Biochemist: The target is a bacterial DUF4160 domain-containing protein, with this sequence: MPTVLREGPYRFYWYSHEPGEPPHVHVDHGDHSAKFWLRPVALARNIGYSAQDLRRIRRIVEARQQDLLEAWHGYFGSERR

The starting binder is an antibody Fv: VH: QVQLVQSGAEVKKPGASVKVSCKGSGYELLISVRHWVRQAPGQRLEWIGEIKLSDGETKYNQKFKGRVTLTVDISASTAYMELSSLRSEDTAVYYCARGYEGTGVELRIWGQGTLVTVSS VL: DVVMTQSPLSLPVTPGEPASISCRSSQSLLGSDGKTYLNWYLQKPGQSPQLLIYGVSNRYSGVPDRFSGSGSGTDFTLKISRVEAEDVGVYYCMQGLQYPPTFGQGTKVEIK

Where do they meet?

Structural biologist: The structures and binding effects are all computed estimates, untested by experiment. Numbering is sequential along each chain; binder residues carry VH or VL, and the rest are the target's. The site joins a strand, V4 to E7, with a helical stretch from R64 to F76 and nearby loops. VH L29, L30 and I31 in CDR-H1 lie along the strand, VH Y100 in CDR-H3 rests on the helix, and the VL CDR-L2 region reaches target E70 and S78.

Biochemist: Does VH Y100N+E101D make the binder stick better?

Structural biologist: No, predicted binding is worse. VH Y100 originally lies against target E70 and A71, while VH E101 grazes Y75. The variant cannot be placed reliably, so its contacts are unknown. Losing the broad aromatic surface may be the cost, but the mutations aren't separated. The starting design remains the incumbent, our best so far.

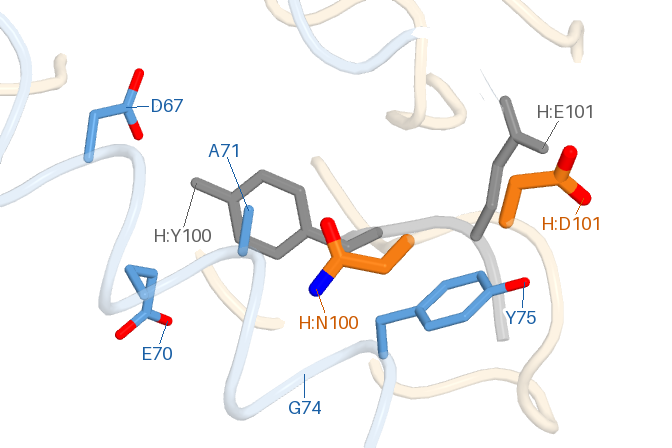
VH Y100N+E101D near target E70, A71 and Y75, with old side chains gray, new ones orange and target residues blue. Here and below, any dashes link polar atoms that lie close in one sampled model; the description keeps to bonds found in a majority of the models.

Biochemist: Is binding better after VH I31L+Y100D, or not?

Structural biologist: It's predicted to be far worse. VH I31 nestles among target P2, V4, W14 and Y75, and leucine changes the shape offered there. Aspartate at VH 100 would replace a ring with a negative charge near target E70. Either could hurt, and no dependable binding arrangement emerges to tell us which.

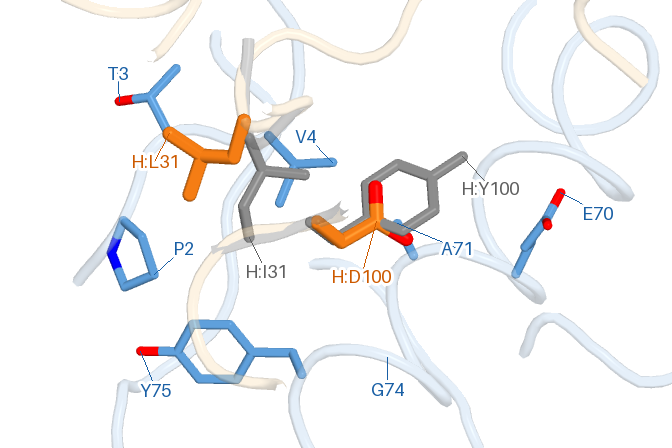
VH I31L+Y100D laid onto the earlier design's pose, near target P2, V4, E70, A71 and Y75.

Biochemist: Assume VH Y27Q + VL Y60F is introduced. Is binding predicted to drop?

Structural biologist: No, it's predicted to rise. Glutamine at VH 27 in CDR-H1 keeps the backbone hydrogen bond to target R64 but gives up the ring's packing. VL F60, lacking the hydroxyl, rests against E70 instead of hydrogen-bonding to it. These contacts don't readily explain the gain, and neither mutation can claim it alone. Both enter the new incumbent.

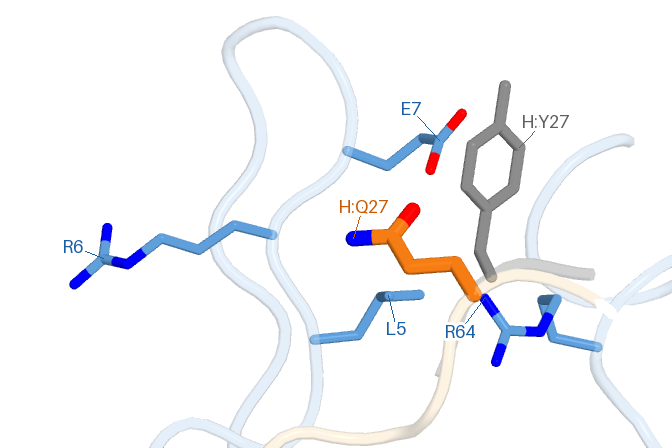
VH Y27Q beside target L5, R6, E7 and R64.

Biochemist: Would the VH Q27Y+L30I variant lose grip on the target?

Structural biologist: Yes, its predicted grip loosens greatly, leaving no trustworthy placement. In the incumbent, VH Q27 bonds to target R64, and VH L30 forms a backbone-to-backbone hydrogen bond with V4 while leaning on R6. The starting design accommodates tyrosine at VH 27, so suspicion falls on the isoleucine, though this round doesn't isolate it.

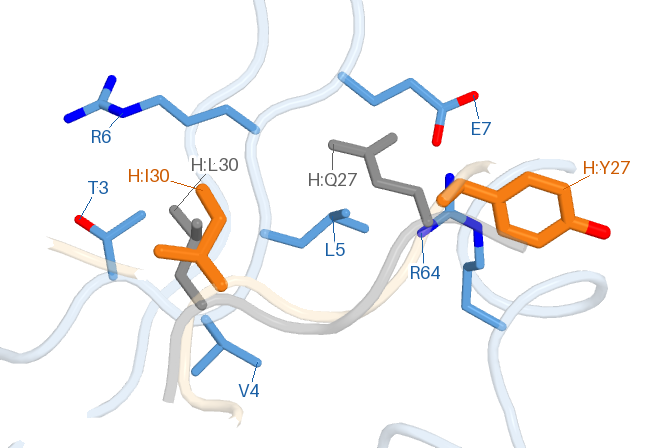
VH Q27Y+L30I alongside target T3 to E7 and R64.

Biochemist: Does VH I31L alone improve binding?

Structural biologist: No, it makes predicted binding far worse. Isoleucine fits against target P2, V4, W14 and Y75, whereas the leucine variant has no reliable position on the target. The side chains are equal in size and similarly hydrophobic, but branch at different carbons, so I infer that this patch selects for shape. This mutation could also suffice to explain the second round.

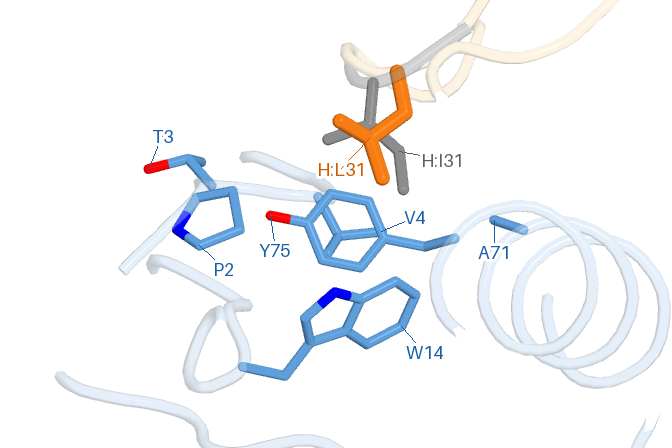
VH I31L among target P2, V4, W14 and Y75.

Biochemist: Is binding better after VH T103K?

Structural biologist: Better, yes, in the prediction. VH T103 in CDR-H3 hydrogen-bonds to the backbone of target G74 and sits against G74 and Y75. Lysine only brushes Y75, so the contacts don't account for the improvement. Its positive charge might suit a site with several acidic residues, but that is conjecture. VH K103 is carried forward.

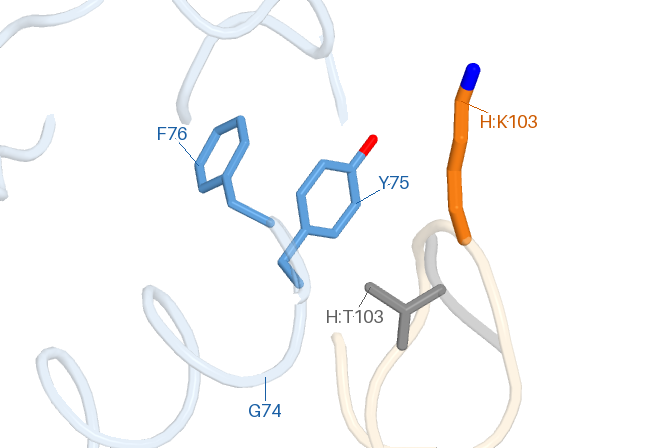
VH T103K next to target G74, Y75 and F76.

Biochemist: With VH L29F+R98K, is binding predicted to drop?

Structural biologist: Yes, it's predicted to drop. VH L29 sits between strand and helix, touching target V4, L5, D67 and L68. Phenylalanine keeps those and also reaches R64 and A71. In CDR-H3, VH K98 loses the arginine's faint contact with E70. Elsewhere, VH L30 gains T3 and VH R108 forms a salt bridge with E70, but VH I31 loses P2. The larger ring may nudge CDR-H1 out of its best fit, though the lysine could contribute to the decline.

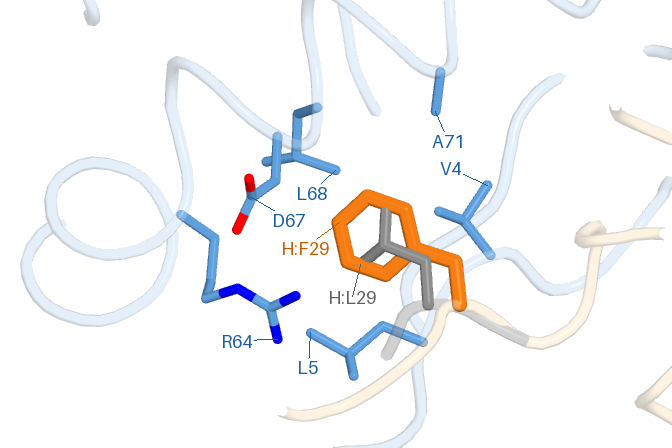
VH L29F among target V4, L5, R64, D67, L68 and A71.

Biochemist: Would VH L29Y+L30I loosen the grip?

Structural biologist: Yes, the modelled grip is far weaker. Both leucines facing the target strand are replaced, and the resulting complex is too uncertain to read contacts from. Tyrosine would bring bulk and a hydroxyl toward hydrophobic V4, L5 and L68. VH L30I now appears in two large losses, but with a partner each time.

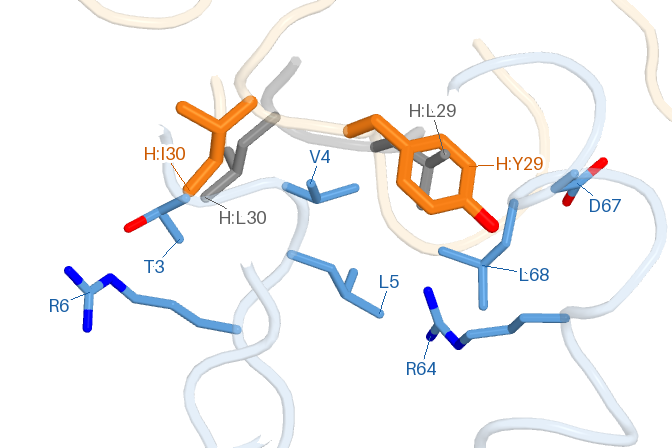
VH L29Y+L30I near target V4, L5, R6, D67 and L68.

Biochemist: Does VH E106N + VL F60Y make it stick better?

Structural biologist: Yes, predicted binding improves. VL F60 has no stable contact in the incumbent at this stage, while the restored tyrosine both touches and hydrogen-bonds to target E70. VH E106 in CDR-H3 skims G74 and G77, and asparagine skims only G74. Nearby, VH R108 gains a salt bridge with E70 and packing against E70 and H73. Removing a negative charge may free that arginine to engage the target, although the two mutations share the credit. Both join the incumbent.

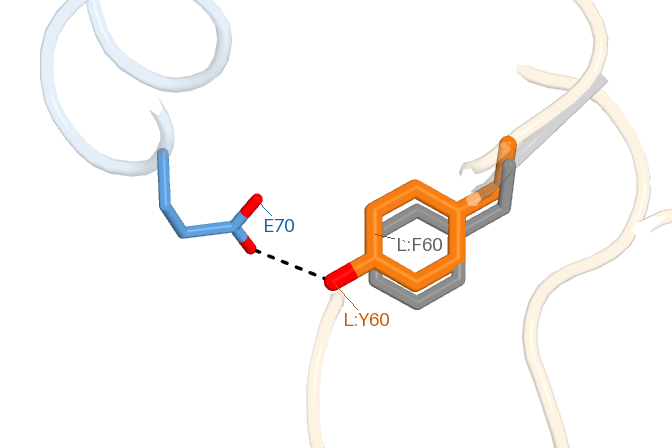
VL F60Y beside target E70.

Biochemist: Is binding better after VH N106G, or not?

Structural biologist: Not better; it's predicted to be about unchanged. Glycine gives up the light touch on target G74, which suggests the asparagine side chain contributes little directly. The incumbent keeps VH N106.

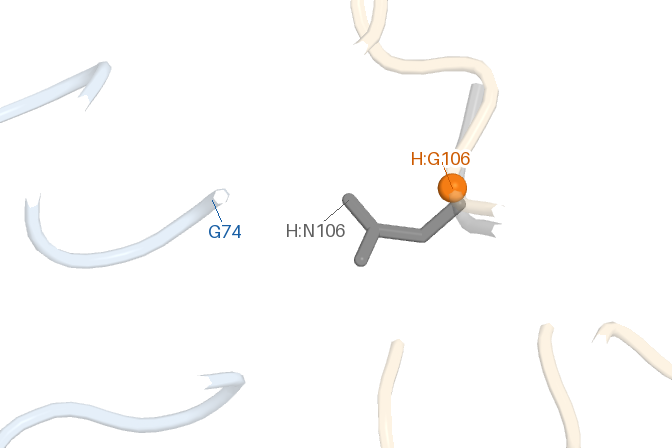
VH N106G beside target G74.

Biochemist: Suppose VH L30N is introduced. Is binding expected to fall?

Structural biologist: Yes, it's expected to fall. The backbone hydrogen bond with target V4 survives, and asparagine touches T3 and bonds to the backbone of R6. However, the leucine's packing against R6 is gone. An amide must shed water to form such a bond, so the exchange may not repay the lost nonpolar contact.

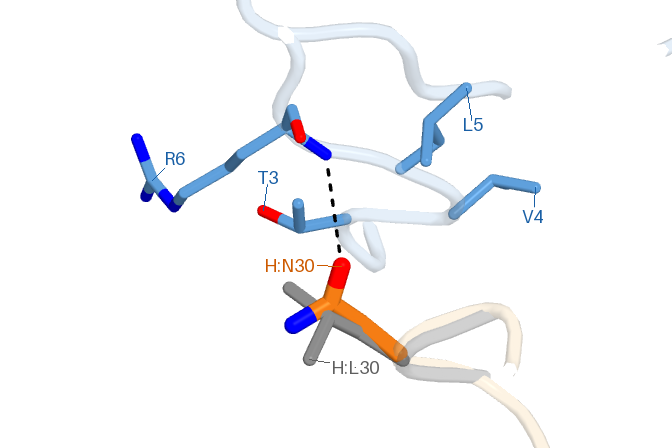
VH L30N along target T3, V4, L5 and R6.

Biochemist: Would the VL Y60D variant lose grip?

Structural biologist: Yes, its grip is predicted to loosen. The tyrosine's hydrogen bond and packing with target E70 disappear, and aspartate finds no lasting contact. VH R108 also loses its salt bridge and its packing against E70 and H73. A short acidic side chain probably repels E70 and unsettles the neighbouring interactions.

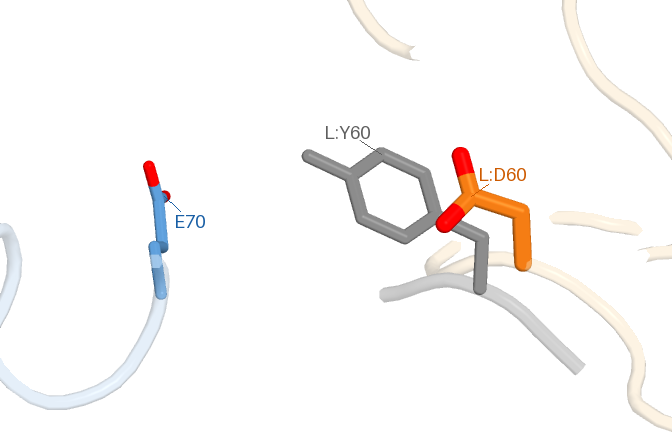
VL Y60D near target E70.

Biochemist: Does VH L29F + VL Y60K help it stick?

Structural biologist: No, computed binding is worse. VL K60 replaces the tyrosine's contacts with a salt bridge to target E70, and VH F29 again extends to R64 and A71. VH N106 gains a hydrogen bond to the G74 backbone, while VH L30 comes away from R6. Both rounds with VH F29 cost a neighbour a contact, which hints at crowding. The lysine's own effect remains unknown.

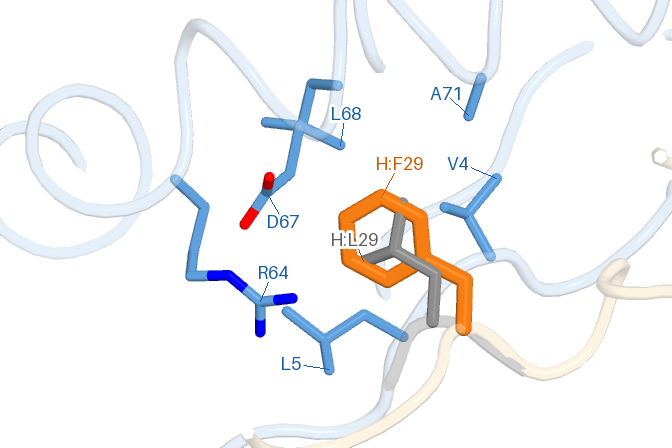
VH L29F with target V4, L5, R64, D67, L68 and A71.

Biochemist: Is binding any better after VH L30V + VL Y60F?

Structural biologist: No, it's predicted to stay roughly level, so the incumbent stands. Valine preserves the backbone bond with target V4 and rests on T3 and V4 instead of R6. VL F60 still touches E70, without the hydrogen bond. VH N106 gains a bond to the G74 backbone, and VL Y54 in the framework loses its packing with S78. Both mutations seem tolerated, unless their effects cancel. Valine branches at the same carbon as isoleucine, so that branching alone cannot explain the VH L30I rounds.

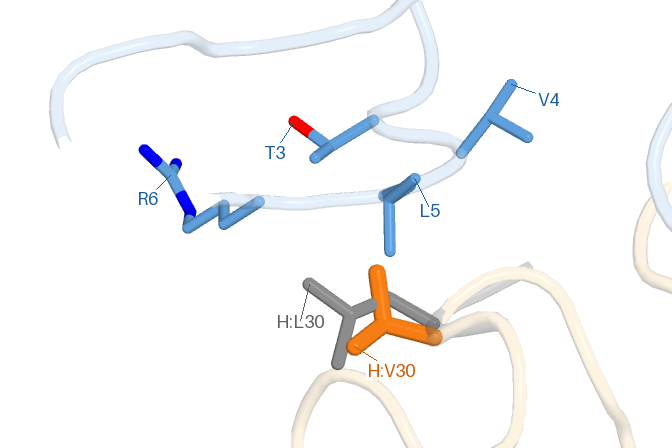
VH L30V along target T3, V4, L5 and R6.

Biochemist: Assume VH R108I is introduced. Is binding predicted to drop?

Structural biologist: Yes, a drop is predicted. This CDR-H3 arginine lies across target E70, H73 and G74 and pairs its charge with E70. Isoleucine retains only the packing against E70. VH R98 takes up a salt bridge to E70, and VH L30 adds contacts with V4 and L5, but these don't compensate. The position seems to benefit from arginine's combination of reach and charge.

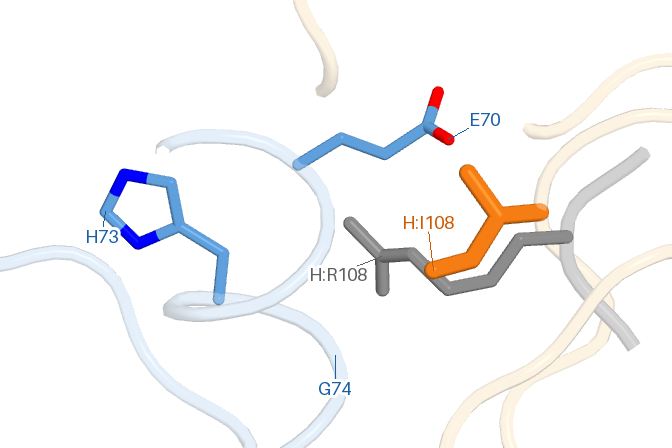
VH R108I near target E70, H73 and G74.

Biochemist: Would VH Y100H + VL K35E lose grip on the target?

Structural biologist: Yes, its predicted grip loosens sharply. Histidine keeps the tyrosine's contacts with target E70, A71 and G74. VL K35 in CDR-L1 has a salt bridge with E18 and a hydrogen bond to the F76 backbone; glutamate loses both and merely grazes G77. VH R108 slips off H73 and G74, and VL Y54 off G77, although VH K103 gains a backbone bond with Y75. Charge reversal near E18 is the likelier cause, but histidine may contribute.

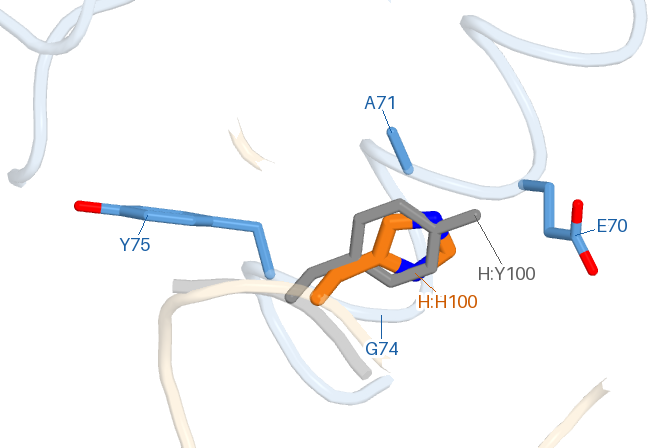
VH Y100H against target E70, A71, G74 and Y75.

Biochemist: Which design comes out best overall?

Structural biologist: The incumbent from round nine: VH: QVQLVQSGAEVKKPGASVKVSCKGSGQELLISVRHWVRQAPGQRLEWIGEIKLSDGETKYNQKFKGRVTLTVDISASTAYMELSSLRSEDTAVYYCARGYEGKGVNLRIWGQGTLVTVSS VL: DVVMTQSPLSLPVTPGEPASISCRSSQSLLGSDGKTYLNWYLQKPGQSPQLLIYGVSNRYSGVPDRFSGSGSGTDFTLKISRVEAEDVGVYYCMQGLQYPPTFGQGTKVEIK

It carries VH Y27Q+T103K+E106N, with VL 60 back to its original tyrosine. It is predicted to bind far better than the start, and its modelled interface is confident.

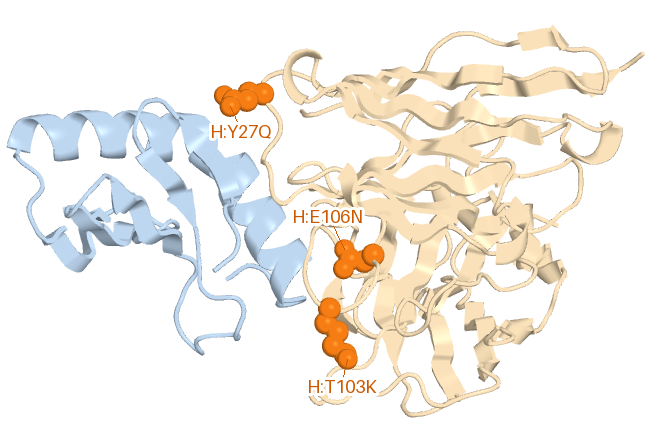
The whole final complex, with the target pale blue, the binder pale orange and side chains that differ from the start as orange spheres.

Biochemist: So what does this target want from a binder?

Structural biologist: The predictions favor a closely fitted hydrophobic CDR-H1. That means isoleucine at VH 31 against target P2, V4, W14 and Y75, leucine at VH 29 between strand and helix, and leucine or perhaps valine at VH 30, with its backbone paired to V4. Around target E70 they favor VH Y100, VH R108 and an aromatic ring at VL 60, while VL K35 supplies a positive charge for E18. The retained mutations lie at the edges: glutamine at VH 27, lysine at VH 103 and an uncharged residue at VH 106.

Single mutations argue against leucine at VH 31, asparagine at VH 30, isoleucine at VH 108 and aspartate at VL 60. Paired mutations warn, less firmly, against aromatics at VH 29, isoleucine at VH 30, replacing VH Y100 and making VL 35 acidic.